Biochemist: The site on this putative transcriptional regulator from Pseudomonadota mixes acidic and basic side chains with tyrosines, leucines and prolines, largely on helices. How does a nanobody cover the greasy patches without burying unpaired charges?

The target is: MSKPSVPWCSVSATVDVISGKWKPTILYYLKDQPRRFNELRRLTPYITQRMLTLQLRALENDGIISRTVLGQVPPSVEYAITDRGLTLAPLLDQMGDWGEAYVRRSEEGAAREDATAPTSTAGSAAPRS

The starting nanobody, numbered sequentially, is: EVQLVESGGGLVQAGESLRLSCAASGSISSIGSMGWYRQPPGKQREGVAAIYRRGYKVYAESVKGRFAISKANAKNTVYLQMNSLRPEDTAVYYCKVDQDLKRYWGQGTQVTVSS

Structure prediction before any mutation:
Amino acid sequence: MSKPSVPWCSVSATVDVISGKWKPTILYYLKDQPRRFNELRRLTPYITQRMLTLQLRALENDGIISRTVLGQVPPSVEYAITDRGLTLAPLLDQMGDWGEAYVRRSEEGAAREDATAPTSTAGSAAPRS
Amino acid sequence: EVQLVESGGGLVQAGESLRLSCAASGSISSIGSMGWYRQPPGKQREGVAAIYRRGYKVYAESVKGRFAISKANAKNTVYLQMNSLRPEDTAVYYCKVDQDLKRYWGQGTQVTVSS
């Protein structure tokens, strides 16, 4: 049985770089500041050390983050988003905007069944998208 | 929690300039990305400008060349210099800051541009 040919897709190329349960989350932390491995572990308490290592390695191999040895005693490794990786930051923000609006729309759908919902104060609250 | 305070809005004539400020305070651990959004009357909120690590900046096409974003890291403050303002720039302007997967929004500052 021959393998099917899969057409190239630019969206799929982007997804291949950022896909994975934790890659978007890791990138969200690293776009803000460099972080040491144990700091990333503390920030992602439900990810195993093995899974975190694999996700970081994949991002490093794709050139999206860099790994720098800061010291040997104690051993200290720092991860940082690269210039190439930073070009993903606006995309991640747009994904976050869409996701936040998606969740808020679902909550507002439930709230619209309640006749006591505020009707005139939208300008004083956090914006929705 | 992080609190954001926008300032610098107001009423101006077309072609004039305004400078918006957004100061972050509270439990600030790391702010690497800050941005400005706006909600024109009767429309959905839209992105205006953002600044990331090492000074990487992006702008909406409608404001490129007219608006400039900058930040003062020591003050946890982001600025939006708005030049050559047009009536279509009229909106409530919101600042956004990301910290530890949380997205914080200011309460907004009104910018009104009259012809």

Structural biologist: Every structure and binding effect here comes from calculation, with nothing measured. Each variant is built on and compared with the incumbent, the best design so far.

Biochemist: Take the binder's CDR2. What about R54->K with K57->I?

Structural biologist: The pair is predicted to be damaging. Lysine keeps the salt bridge to target D83 but loses arginine's hydrogen bond to the target's I81 backbone, perhaps for lack of reach. Position 57 has no lasting contact either way.

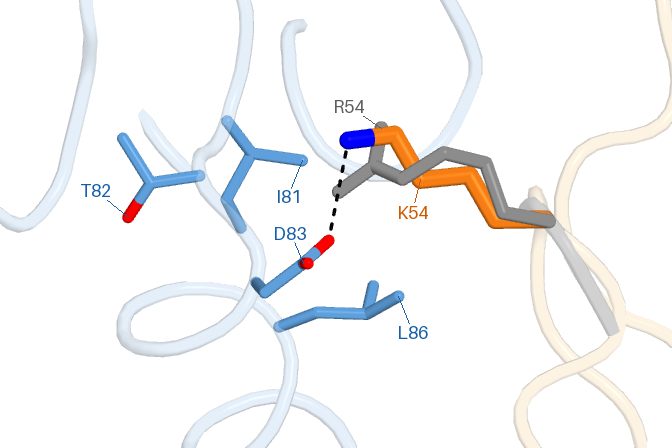
R54->K near target I81 and D83, with the old side chain gray, the new one orange and the target blue. Dashes in these pictures mark polar contacts in a single prediction; only those that persist from model to model count as bonds in the text.

Biochemist: And G32->E in CDR1 with Y52->L in CDR2?

Structural biologist: A large predicted loss, with no reliable binding arrangement. Binder Y52 rests against target A89, P90 and D93, hydrogen-bonding to D93 as leucine cannot. Glutamate also brings negative charge near target D32. Either could be responsible.

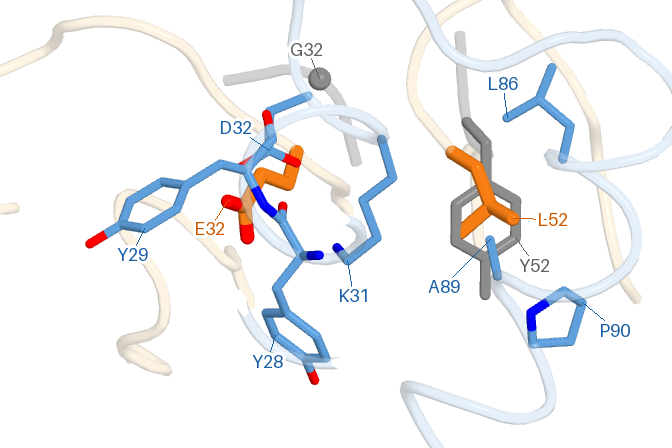
Y52->L and G32->E overlaid on the earlier pose, near target K31, D32, A89 and P90.

Biochemist: What about S30->G in CDR1 with R53->Y in CDR2?

Structural biologist: That comes out ahead in the prediction and becomes the incumbent. Glycine gives up serine's hydrogen bond to target Q33. Tyrosine lies against target D32, Q33, P34 and I81, and its backbone hydrogen-bonds to that of target K31. Binder D98 also gains a hydrogen bond to target Y28. The ring may suit this partly nonpolar surface, though the mutations aren't separated.

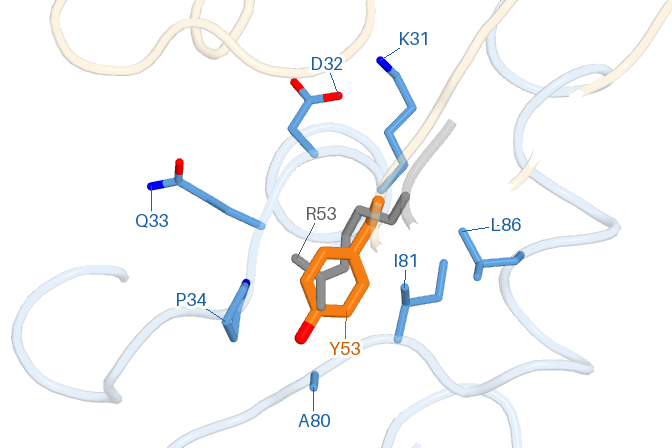
R53->Y beside target K31, D32, Q33, P34 and I81.

Biochemist: Suppose we combine Y52->R, Y53->W and, in CDR3, R103->L?

Structural biologist: It is expected to be a far weaker binder, and its placement is uncertain. Both tyrosines are replaced, and leucine cannot reproduce R103's salt bridges to target D97 and E100.

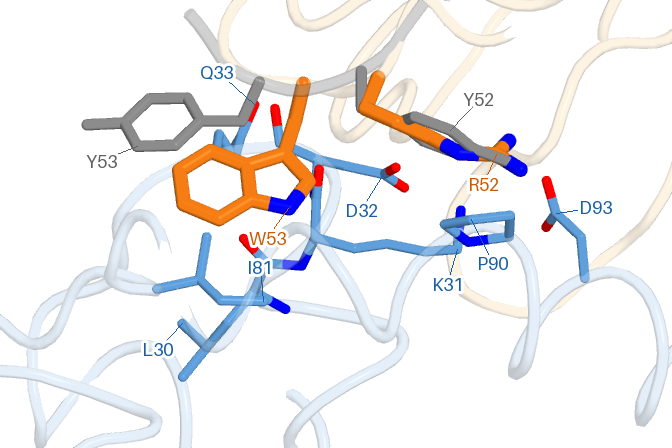
Y53->W and Y52->R overlaid on the earlier pose, near target K31, I81, P90 and D93.

Biochemist: How about G32->L, Y53->D and R103->S?

Structural biologist: This variant badly underperforms in silico, without a dependable pose. Aspartate swaps a ring for negative charge beside target D32, serine is too short and neutral to stand in for arginine, and leucine may crowd CDR1.

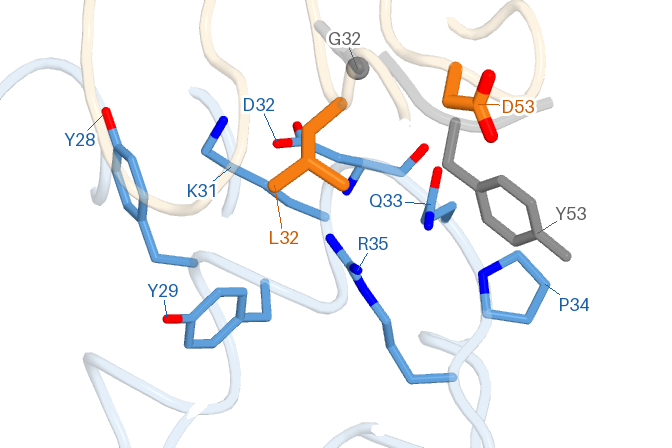
Y53->D and G32->L overlaid on the earlier pose, near target K31, D32, Q33 and P34.

Biochemist: And I28->T alone, in CDR1?

Structural biologist: A predicted gain, so it is carried forward. Neither residue touches the target consistently, and the contacts offer no explanation.

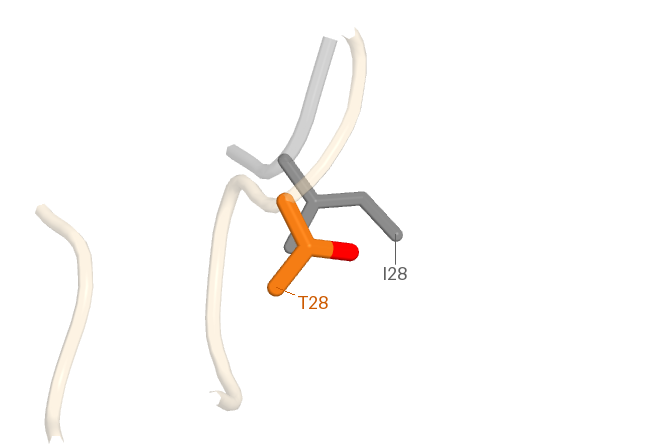
I28->T, with no target residue near enough to draw.

Biochemist: What of G30->Y with the CDR3 mutations D98->E and L101->K?

Structural biologist: They come out far behind in the prediction. Tyrosine only grazes the target. Glutamate keeps the salt bridge to target K31 but loses aspartate's hold on target Y28. Lysine still lies against target Y28 and Y29 but leaves T25, and its charge may be unwelcome there. Binder Y53 also loses its backbone hydrogen bond.

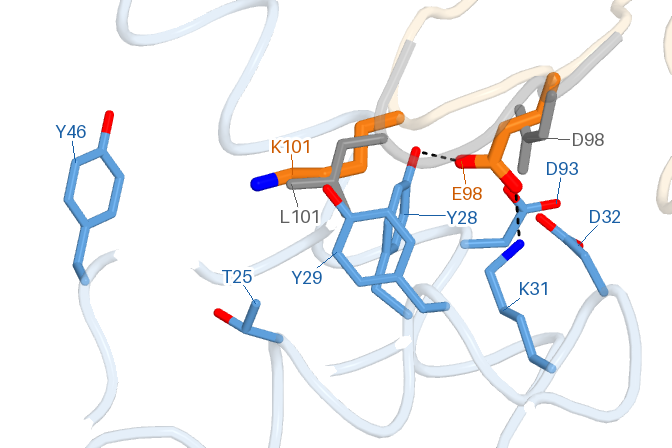
D98->E and L101->K near target T25, Y28, Y29 and K31.

Biochemist: And Y56->N in CDR2 with R103->M?

Structural biologist: The pair is predicted to be severely damaging, leaving no trustworthy pose. Asparagine offers less surface than the ring that covers target L86 and T87. Methionine keeps much of arginine's length but lacks its charge for target D97 and E100.

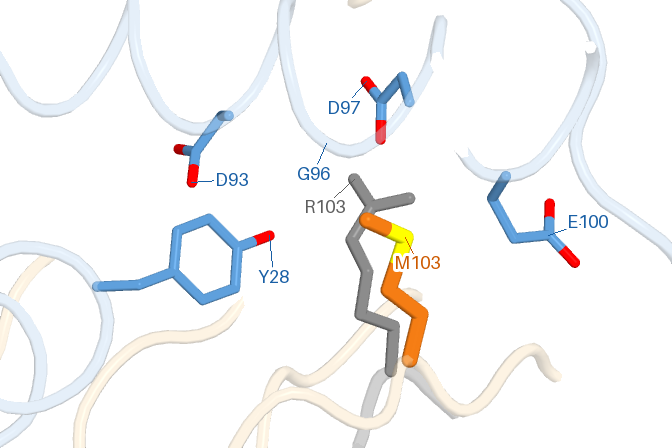
R103->M near target Y28, D93, G96, D97 and E100.

Biochemist: What does K102->R do in CDR3?

Structural biologist: It is predicted to be tolerated, with essentially no change, so the incumbent stays. Neither side chain engages the target steadily.

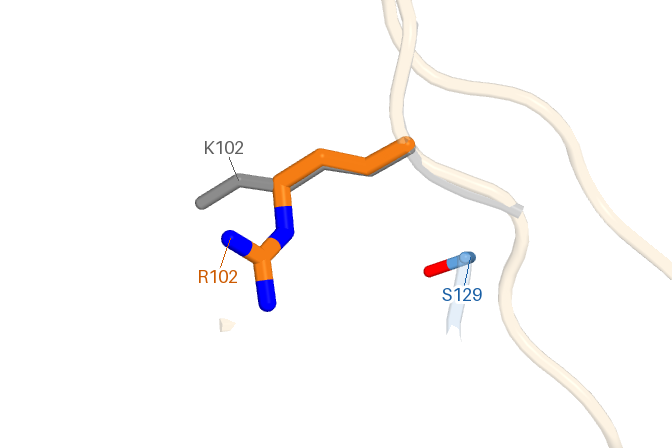
K102->R with target S129.

Biochemist: How do Y52->N and Y53->R fare?

Structural biologist: They bring a heavy predicted loss, and no convincing complex forms. The starting design accommodates R53, so I suspect the loss of Y52: asparagine can hydrogen-bond, but cannot spread over target A89 and P90 like a ring.

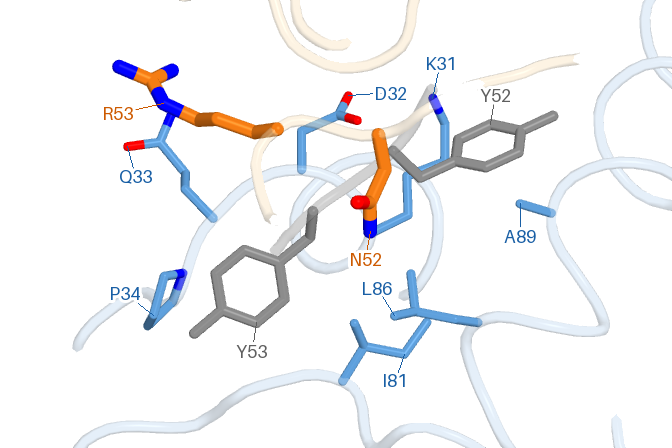
Y53->R and Y52->N near target K31, P34, I81 and A89.

Biochemist: What about G55->D and V58->F in CDR2, together with K102->R?

Structural biologist: That outperforms in silico, and all three mutations enter the incumbent. Phenylalanine meets target P90 as valine does, and aromatic faces often stack well on proline. Binder D55 and R102 make no persistent contact. Since K102->R alone changes little, the benefit probably comes from CDR2, through either mutation or both.

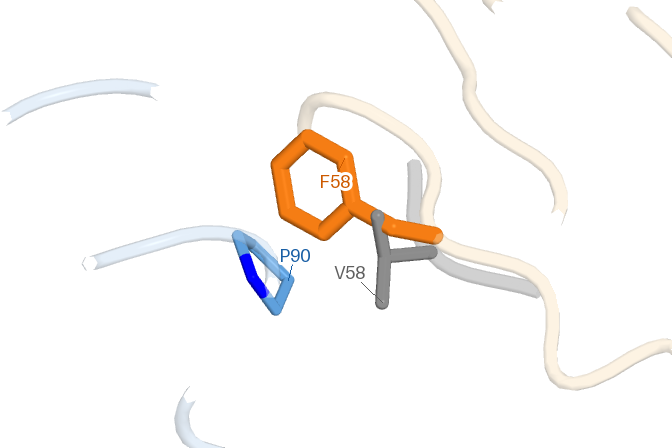
V58->F beside target P90.

Biochemist: And Y56->I, D98->Q and R103->K?

Structural biologist: The expected result is a much weaker binder. Isoleucine keeps target L86 but loses T87. Glutamine avoids like-charge neighbours, target D32 and D93, but reduces the salt bridge with target K31 to a hydrogen bond. Lysine keeps the bridges to target D97 and E100, yet loses hydrogen bonds to target Y28 and the D93 backbone.

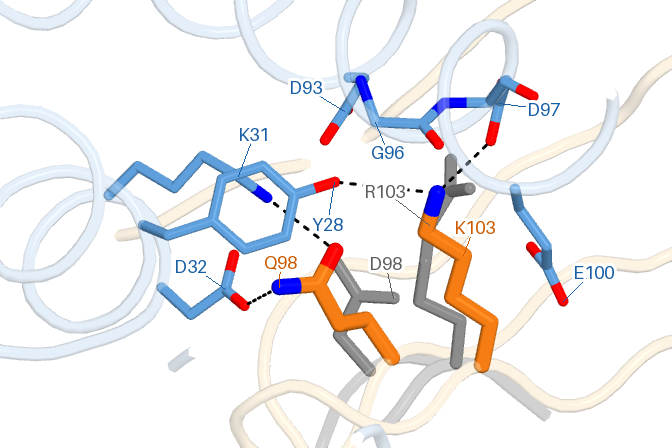
R103->K and D98->Q near target Y28, K31, D93, D97 and E100.

Biochemist: Consider Y53->I, F58->V and L101->Y.

Structural biologist: That variant comes out behind in the prediction. Isoleucine touches target D32 and L86 but loses Q33, P34, I81 and the backbone bond to K31. Valine still meets target P90. Tyrosine at 101 keeps only target Y29, suggesting that leucine fits better among T25, Y28 and Y29.

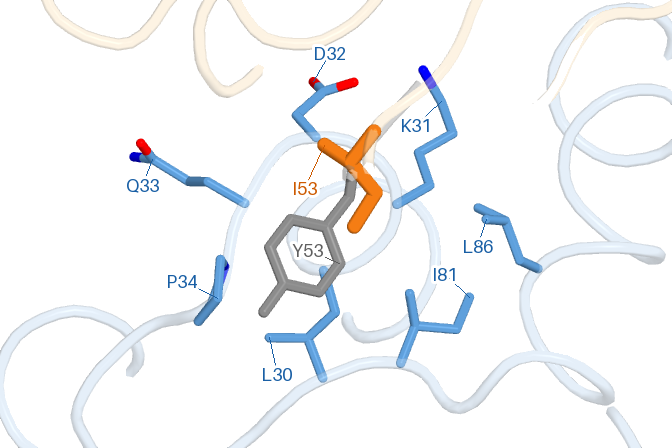
Y53->I near target K31, D32, P34, I81 and L86.

Biochemist: What about G32->W alone?

Structural biologist: It underperforms in silico. Tryptophan adds packing against target D32 and Q33, but neighbouring binder S33 loses its backbone hydrogen bond to D32. The bulk may displace the loop, costing more than the added surface returns.

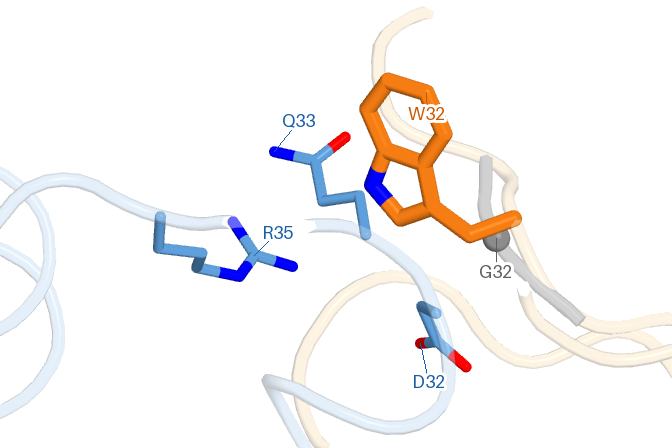
G32->W beside target D32, Q33 and R35.

Biochemist: And R103->K by itself?

Structural biologist: A predicted loss. Lysine still reaches target Y28 and E100, but loses the D97 salt bridge and the hydrogen bonds to the D93 and G96 backbones. Binder D98 also slips off target Y28, and binder L101 off T25. Charge alone seems insufficient: arginine's broad guanidinium can serve several partners at once.

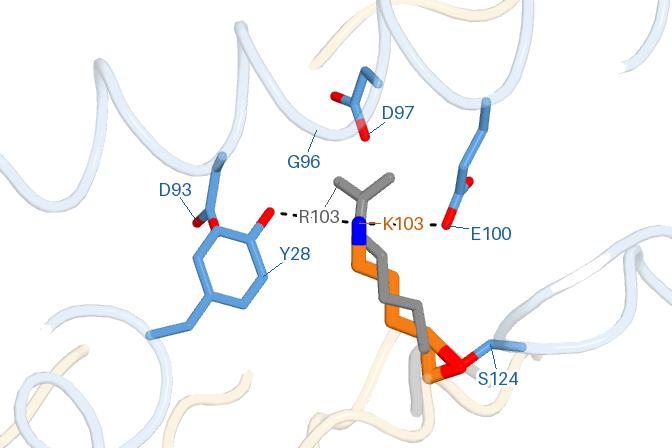
R103->K near target Y28, D93, G96, D97 and E100.

Biochemist: Which design is best overall?

Structural biologist: The one carrying I28->T, S30->G, R53->Y, G55->D, V58->F and K102->R. It is expected to be a much stronger binder than the start, with a confidently modelled interface.

Its sequence is: EVQLVESGGGLVQAGESLRLSCAASGSTSGIGSMGWYRQPPGKQREGVAAIYYRDYKFYAESVKGRFAISKANAKNTVYLQMNSLRPEDTAVYYCKVDQDLRRYWGQGTQVTVSS

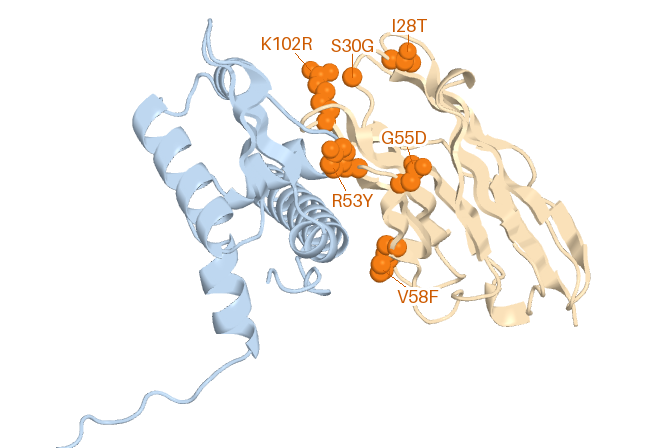
The final complex, with the target pale blue, the binder pale orange and side chains differing from the start as orange spheres.

Biochemist: So what does this target want?

Structural biologist: The predictions favor aromatic rings in CDR2: binder Y52 over target A89, P90 and D93, Y53 against P34 and I81, Y56 on L86 and T87, and F58 on P90. They favor arginine at binder 103 for target D97, E100 and the nearby backbone, and at 54 for D83 and the I81 backbone. A short acid at binder 98 suits target K31 and Y28, while leucine at 101 suits T25, Y28 and Y29. Binder Y37, K96 and D100 also pair with target D97, D93 and R35 respectively, though none is varied.

They disfavor bulk at binder 32 and lysine at 103, each seen in isolation. More tentatively, since those mutations come in combinations, they disfavor lysine at 54, removing the charge at 103 and replacing the CDR2 tyrosines.